# Substitutions in a minibinder against a Bacteroidota transposase IS200-like domain-containing protein

The target was a transposase IS200-like domain-containing protein from Bacteroidota.

Target sequence: MPNTFSKIYIHHVSAVKYRQALILPSFEEELYKYIVGIIKNLGQTPLQVNGMPDHIHIAARLRPDMAPATFVQKVKANSSKWINDQGFLPQRFNWQTGGGTFSVSRTHVDALRHYIKNQKAHHAKKSFRKEYLDILKRHEIEPDPTYLPDFFED

Starting minibinder: MKIDITEERAEKFLENRGRLKKPAQYRDWLEMIRRLYKLASPEERRLILRIMRVLERELAAKQ

In silico complex, binder last:
Amino acid sequence: MPNTFSKIYIHHVSAVKYRQALILPSFEEELYKYIVGIIKNLGQTPLQVNGMPDHIHIAARLRPDMAPATFVQKVKANSSKWINDQGFLPQRFNWQTGGGTFSVSRTHVDALRHYIKNQKAHHAKKSFRKEYLDILKRHEIEPDPTYLPDFFED
Amino acid sequence: MKIDITEERAEKFLENRGRLKKPAQYRDWLEMIRRLYKLASPEERRLILRIMRVLERELAAKQ
Repeated sequence: MPNTFSKIYIHHVSAVKYRQALILPSFEEELYKYIVGIIKNLGQTPLQVNGMPDHIHIAARLRPDMAPATFVQKVKANSSKWINDQGFLPQRFNWQTGGGTFSVSRTHVDALRHYIKNQKAHHAKKSFRKEYLDILKRHEIEPDPTYLPDFFED
Repeated sequence: MKIDITEERAEKFLENRGRLKKPAQYRDWLEMIRRLYKLASPEERRLILRIMRVLERELAAKQ
């Protein structure tokens, strides 16, 4: 896409498979930094990465020649491989297939980054299920129960 | 659901306990491990109990 002006922002949300709380404080900051590195190595711009033990949020600016699905697939594949290679968990780590990827206007990027940065405080009062349904509602997406995270283990 | 705990993964996981600097981090690992016990096969439970023993001993030494 040479010789074009482009600012394309996305917000991606992924859950750990089965909604397991496997992103432990002992390695979560390393994981977020590693994901930032993956995004940069793909030639894209990371804006904010943060999450909870059972899910992550990614805000990024994409080049126009990067398909969002390809971006998400590469980030998820590389990050899960890294988690498993490091031995951070006694079990195999997998992301839940799918997830949510949404466009973000430039005027909302700063609010989104703040929202992602404050995930721990946000979830002191709101469950991931509620958060996810609210995101779908804001994007006028009817929730299909077959595609929603439906494994809730405490 | 399959959690797939193996001897190799359990050993590698325990090798990473050197990353734990504070008692709270040990408690976080133990909380996750206790949840896995409920889902585990008998063989996997044996590995989980070994992990728990190591982490509990070290947590006690740090408090």

Every structure and every effect on binding described here came from computation, not from experiment.

1. The first design combined D28L and M32W in the binder's second helix, where Asp28 had rested on target Pro25, and Met32 on target Leu22, Leu24 and Pro90. It ranked worse than the start, which remained the parent sequence. No reliable binding mode emerged. Tryptophan may have been too bulky for the methionine's place, but the two substitutions were not separated.

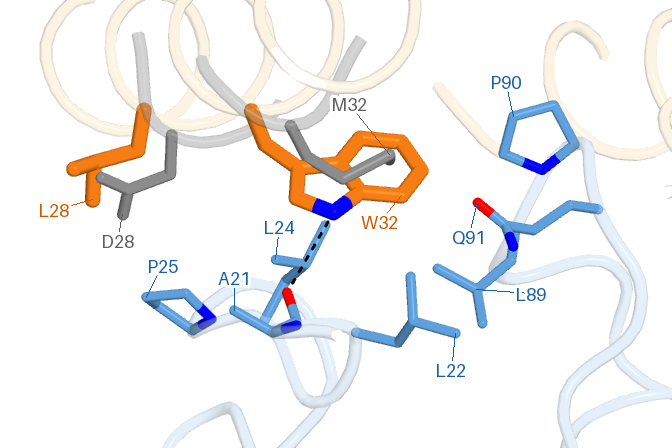
M32W and D28L near target Leu22, Leu24, Pro25 and Pro90, with old side chains gray, new ones orange and target residues blue. In every panel, a dashed line is a polar contact in that particular model; the text counts only contacts that most of the models share.

2. Next came Q25H, at a second-helix glutamine that had only grazed target Ser26. Predicted affinity was higher, and this became the parent sequence. The histidine made no lasting contact, so the reason was unclear. Elsewhere, binder Asp4 reached target Arg92 and binder Ile51 reached target Pro90, while binder Arg35 lost its hydrogen bond to the backbone of target Ala21.

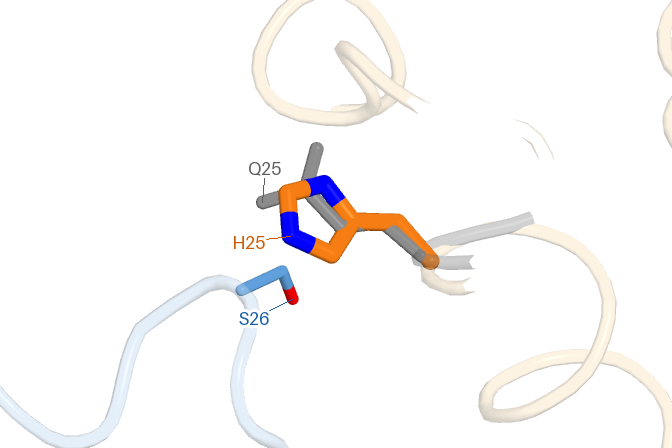
Q25H beside target Ser26.

3. A10Y and N16T altered the first helix. Binder Ala10 had brushed target Pro90, while binder Asn16 had hydrogen-bonded to the backbone of target Gln86 and leaned on Gly87. The design ranked worse and was set aside. Both new residues only skimmed the target, and binder Arg19 and Trp29 lost interactions too. Threonine was perhaps too short to reach the backbone, though the tyrosine may have contributed.

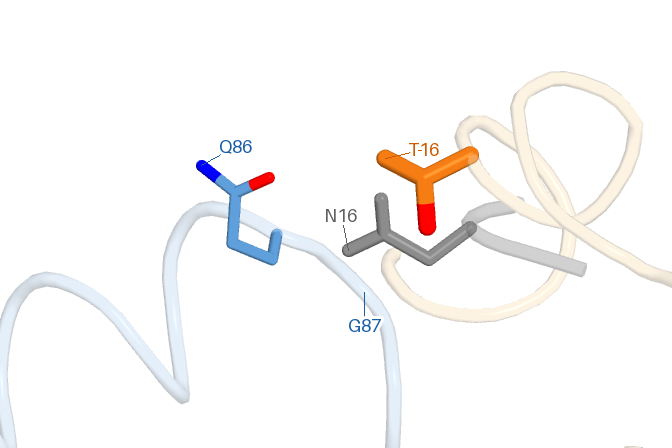
N16T near target Gln86 and Gly87, with the old binder laid onto the new pose.

4. F13Q was paired with R35M. The ring of binder Phe13, on the first helix, had lain against target Phe88, Leu89 and Pro90, whereas binder Arg35 had scarcely reached target Ala21. Predicted affinity was far lower than for the parent sequence, and the binder could not be placed with confidence. Putting a polar amide against that hydrophobic stretch was the likelier cause.

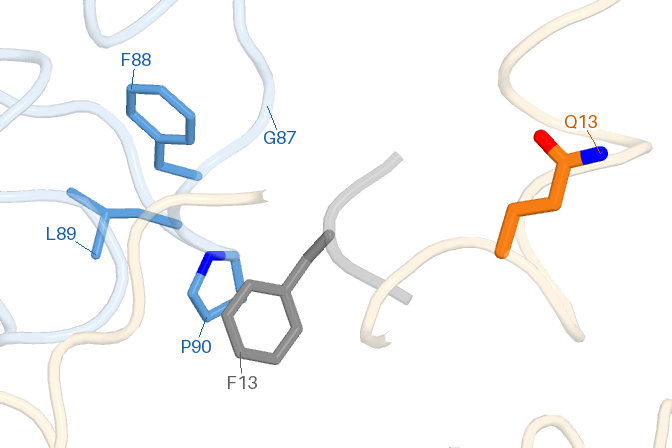
F13Q near target Phe88, Leu89 and Pro90, with the variant laid onto the earlier pose.

5. In the binder's opening loop, I3L and I5Y replaced two isoleucines, the first touching target Gln91 and the second both Pro90 and Gln91. This design ranked worse than the parent sequence. Leu3 only grazed target Gln20 and Gln91, and Tyr5 kept Pro90 alone, suggesting that the new shapes fitted less closely around Gln91.

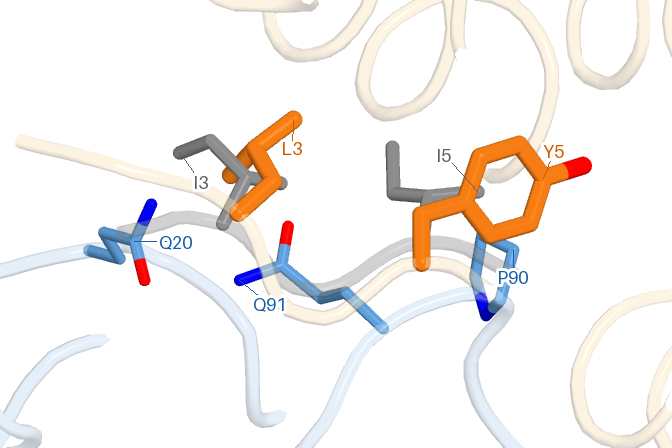
I3L and I5Y with target Gln20, Pro90 and Gln91.

6. R9K and F13A both fell in the first helix. Binder Arg9 had lain along target Pro90, Gln91 and the like-charged Arg92, and binder Phe13 had covered target Phe88 through Pro90. The pair ranked far worse than the parent sequence and gave no dependable pose. Both designs lacking Phe13 had thus fallen steeply, which pointed to the ring as an anchor, although it was never changed alone.

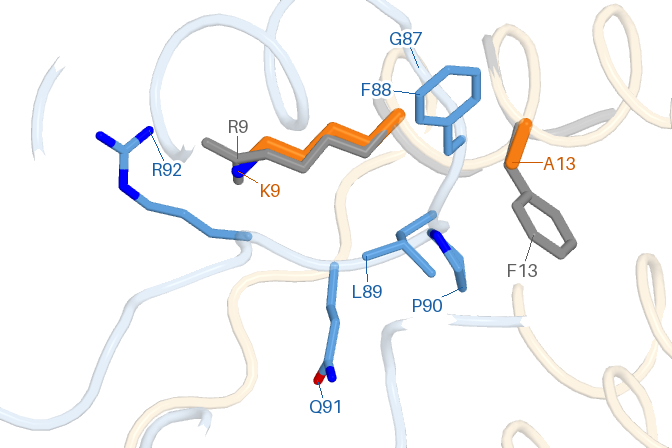
R9K and F13A along target Gly87 through Arg92.

7. A24Y put an aromatic ring at a second-helix position where alanine had made no stable contact. Predicted affinity was higher, and the substitution was carried forward. Tyr24 settled against target Pro25, a plausible source of the gain because aromatic faces pair well with proline rings. Binder Lys12 also met target Asp85, while binder Trp29 lost its hydrogen bond to target Ser26.

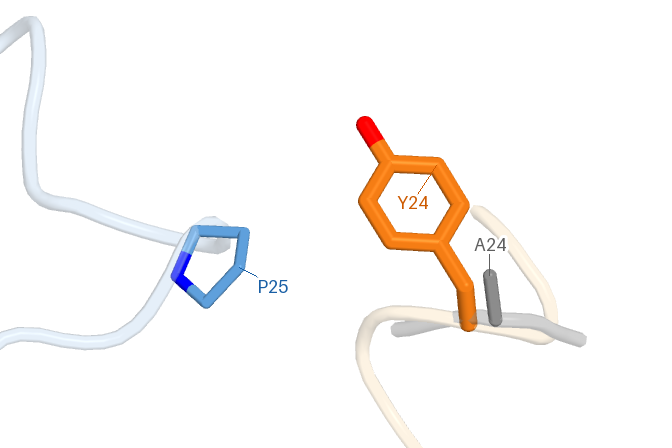
A24Y beside target Pro25.

8. L20H and I51V changed a loop leucine that had brushed target Ser26 and a third-helix isoleucine that had touched target Pro90. Against the parent sequence, the design ranked worse. Neither new residue held a contact, and binder Arg19 lost both its salt bridge to target Glu30 and its contact with Phe88. These losses apparently outweighed new contacts from binder Asp4 and Met32.

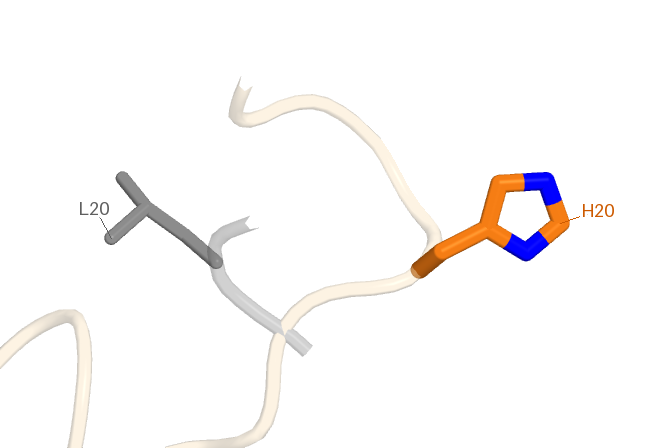
L20H with the old binder laid onto the new pose and no target residue close enough to draw.

9. I33L moved a side-chain branch in the second helix, where Ile33 had lightly touched target Pro90. Predicted affinity came out lower, so isoleucine stayed. Leucine touched the proline just as lightly. Binder Asn16, Trp29 and Met32 gained interactions while Lys12 and Arg19 lost some, a mixed picture that did not explain the result.

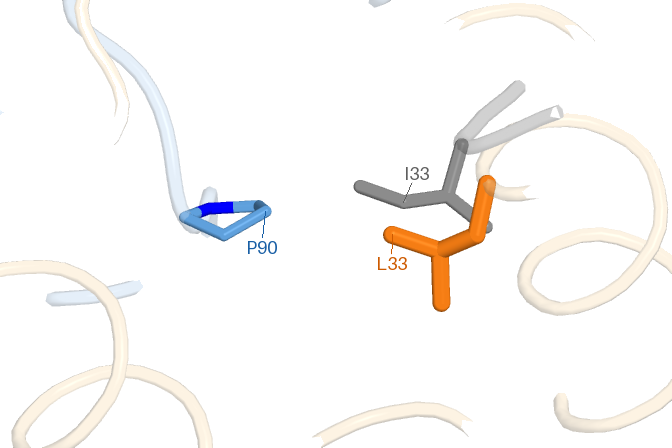
I33L beside target Pro90.

10. W29A came with L39Y, both in the second helix. Binder Trp29 had pressed on target Leu24 and Pro90, while binder Leu39 had lacked a steady partner. The design ranked better and became the parent sequence. Ala29 hardly reached target Leu24, and Tyr39 stayed off the interface, so the contacts offered no explanation. Removing the large ring may have let the helix sit more comfortably, but neither substitution was tested alone.

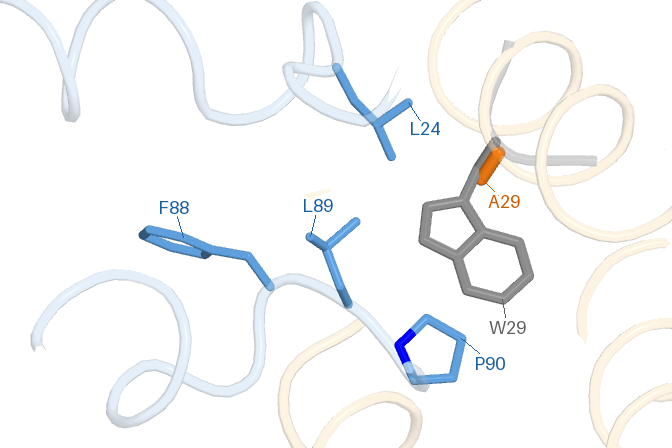
W29A with target Leu24, Phe88, Leu89 and Pro90.

11. H25Q restored the original glutamine where binder His25 had by now come to rest on target Pro25 and Ser26. Predicted affinity was lower, and histidine was retained. Glutamine kept Ser26 but lost Pro25, suggesting that the flat imidazole ring suited the proline better than a flexible amide did.

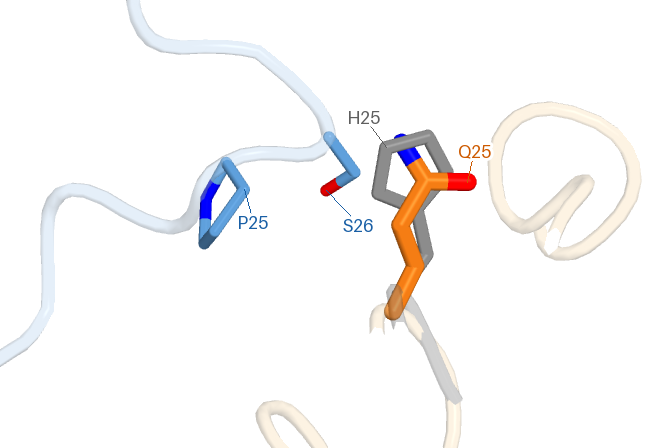
H25Q with target Pro25 and Ser26.

12. I33L returned, now in a parent sequence where binder Ile33 sat against target Pro90. The ranking was essentially unchanged, and the substitution was not kept. Leucine loosened that contact, while binder Ile3, Met32 and Arg35 gained interactions with target Gln91, Leu89 and Ala21, respectively, perhaps in compensation. The effect of this substitution evidently depended on the surrounding sequence.

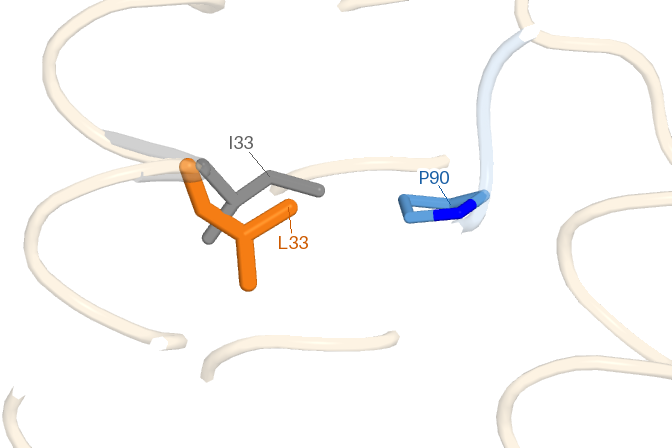
I33L next to target Pro90.

13. R19L and H25S were made together. Binder Arg19, in the first helix, had formed a salt bridge with target Glu30 and leaned on Phe88, while binder His25 had touched target Pro25 and Ser26. Predicted affinity was far lower than for the parent sequence, with no trustworthy pose. Leucine cannot pair with a carboxylate and serine offers little surface, so either loss could have mattered.

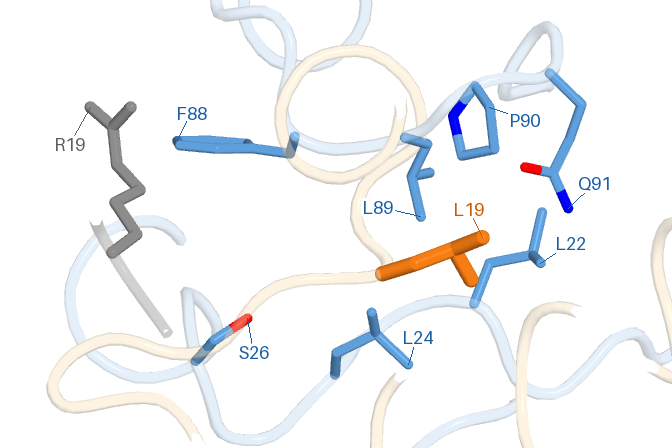
R19L near target Leu24, Ser26 and Phe88, with the variant laid onto the earlier pose.

14. D28A was combined with I33L, at binder positions that had contacted target Pro25 and Pro90, respectively. This design ranked better, and both substitutions entered the parent sequence. Ala28 kept Pro25, while Leu33 only grazed Pro90. Binder Lys2, Asp4 and Met32 gained interactions with target Tyr18, Gln91 and Leu89, respectively, and binder Arg9 left Gln91. Because I33L alone had been neutral in the same background, D28A probably supplied the gain: alanine favors helices and puts no charge against the proline.

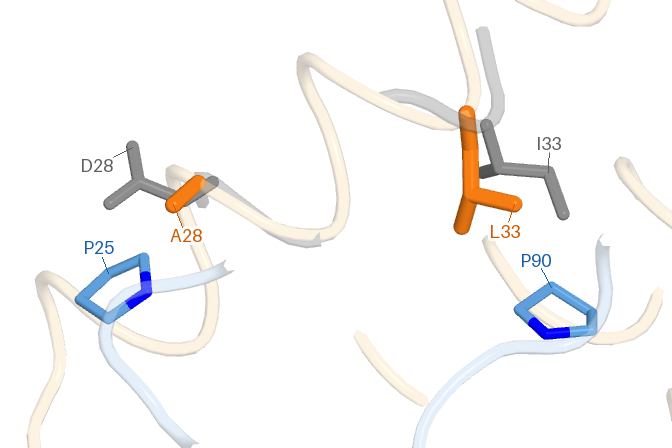
D28A and I33L with target Pro25 and Pro90.

15. K12H replaced a first-helix lysine that had hydrogen-bonded to the backbone of target Asp85 and touched Gly87. Predicted affinity stayed about level, and the parent sequence stood. Histidine kept only Gly87, which binder Asn16 now also touched, so the hydrogen bond seemed dispensable.

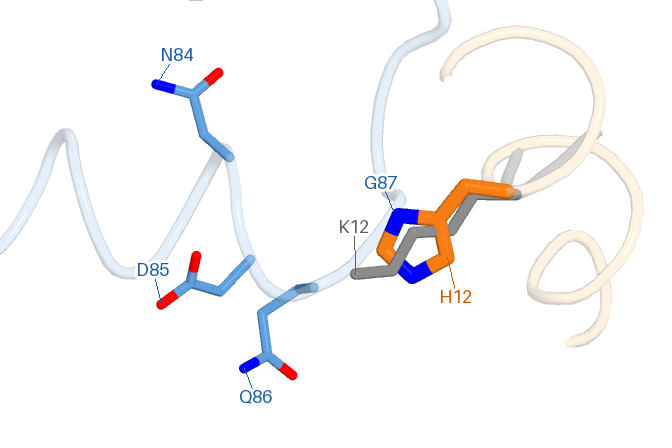
K12H along target Asn84 through Gly87.

16. R9L and L36A followed. Binder Arg9 had contacted target Pro90 and the positively charged Arg92, and binder Leu36, in the second helix, had rested on target Gln91. The design ranked about the same and was not adopted. Leu9 spanned target Pro90 through Arg92 without charge repulsion, but Ala36 scarcely reached Gln91, and the opening loop's contacts shifted. A gain and a loss may have cancelled.

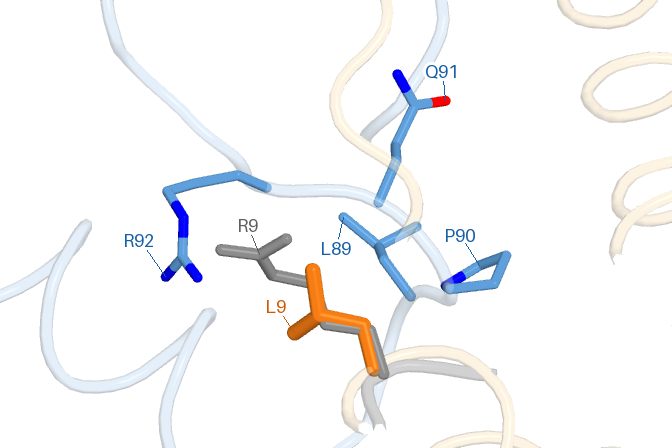
R9L along target Leu89 through Arg92.

17. E31R and E43R reversed charges on the second and third helices, where neither glutamate had held a target contact. There was little change in predicted affinity, and the glutamates stayed. Neither arginine engaged the target, which probably explained the indifference.

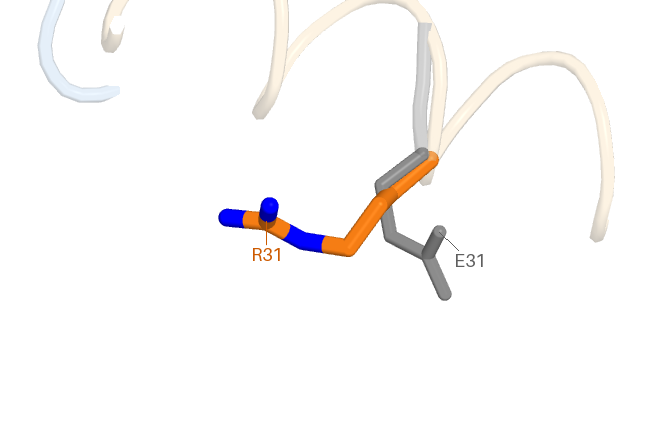
E31R, with no target residue close enough to draw.

18. Y24W enlarged the binder ring that had lain on target Pro25. It ranked about level with the parent sequence, which kept its tyrosine. Tryptophan met the same proline, suggesting that either aromatic face would serve.

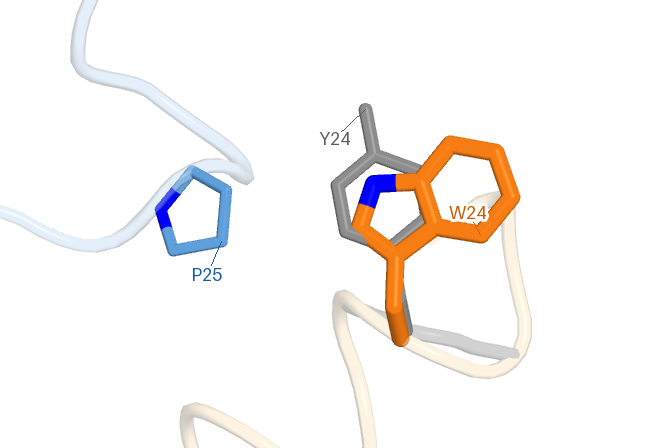
Y24W beside target Pro25.

The best overall was design 14, which carried A24Y, Q25H, D28A, W29A, I33L and L39Y. It ranked far better than the start, and its interface was predicted with confidence.

Final sequence: MKIDITEERAEKFLENRGRLKKPYHYRAALEMLRRLYKYASPEERRLILRIMRVLERELAAKQ

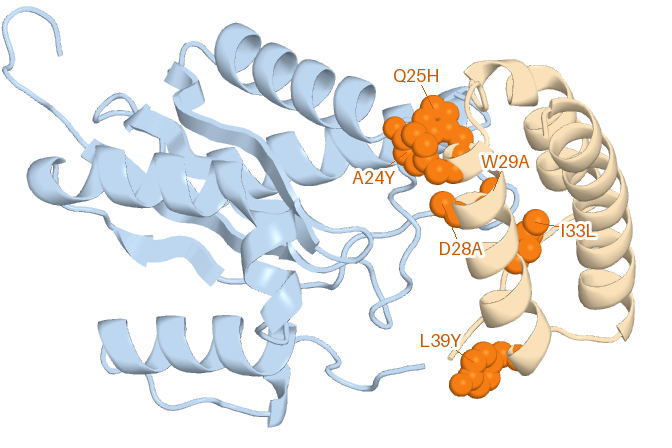
The final complex, with the target pale blue, the binder pale orange and side chains that differ from the start as orange spheres.

What, then, did this target want? The predictions favored covering two of its loops, centered on Pro25 and Pro90. Around target Pro90, they favored the aromatic ring of binder Phe13, isoleucines at binder positions 3 and 5, and the flexible Met32 bridging to target Leu22 and Leu24. They also favored keeping binder Arg19, which paired with target Glu30 while resting on Phe88. The evidence for all of these came from paired substitutions.

Around target Pro25, the predictions favored tyrosine or tryptophan at binder position 24, histidine over glutamine at 25, and probably a small, uncharged residue at 28. Alanine at 29 was favored together with tyrosine at 39. Binder positions 12, 31 and 43 tolerated the changes tried, as did 9 and 36 when changed together.

The changes to avoid were those found in the designs with the steepest falls in predicted affinity: removing the ring of binder Phe13, or giving up Arg19 and His25 together.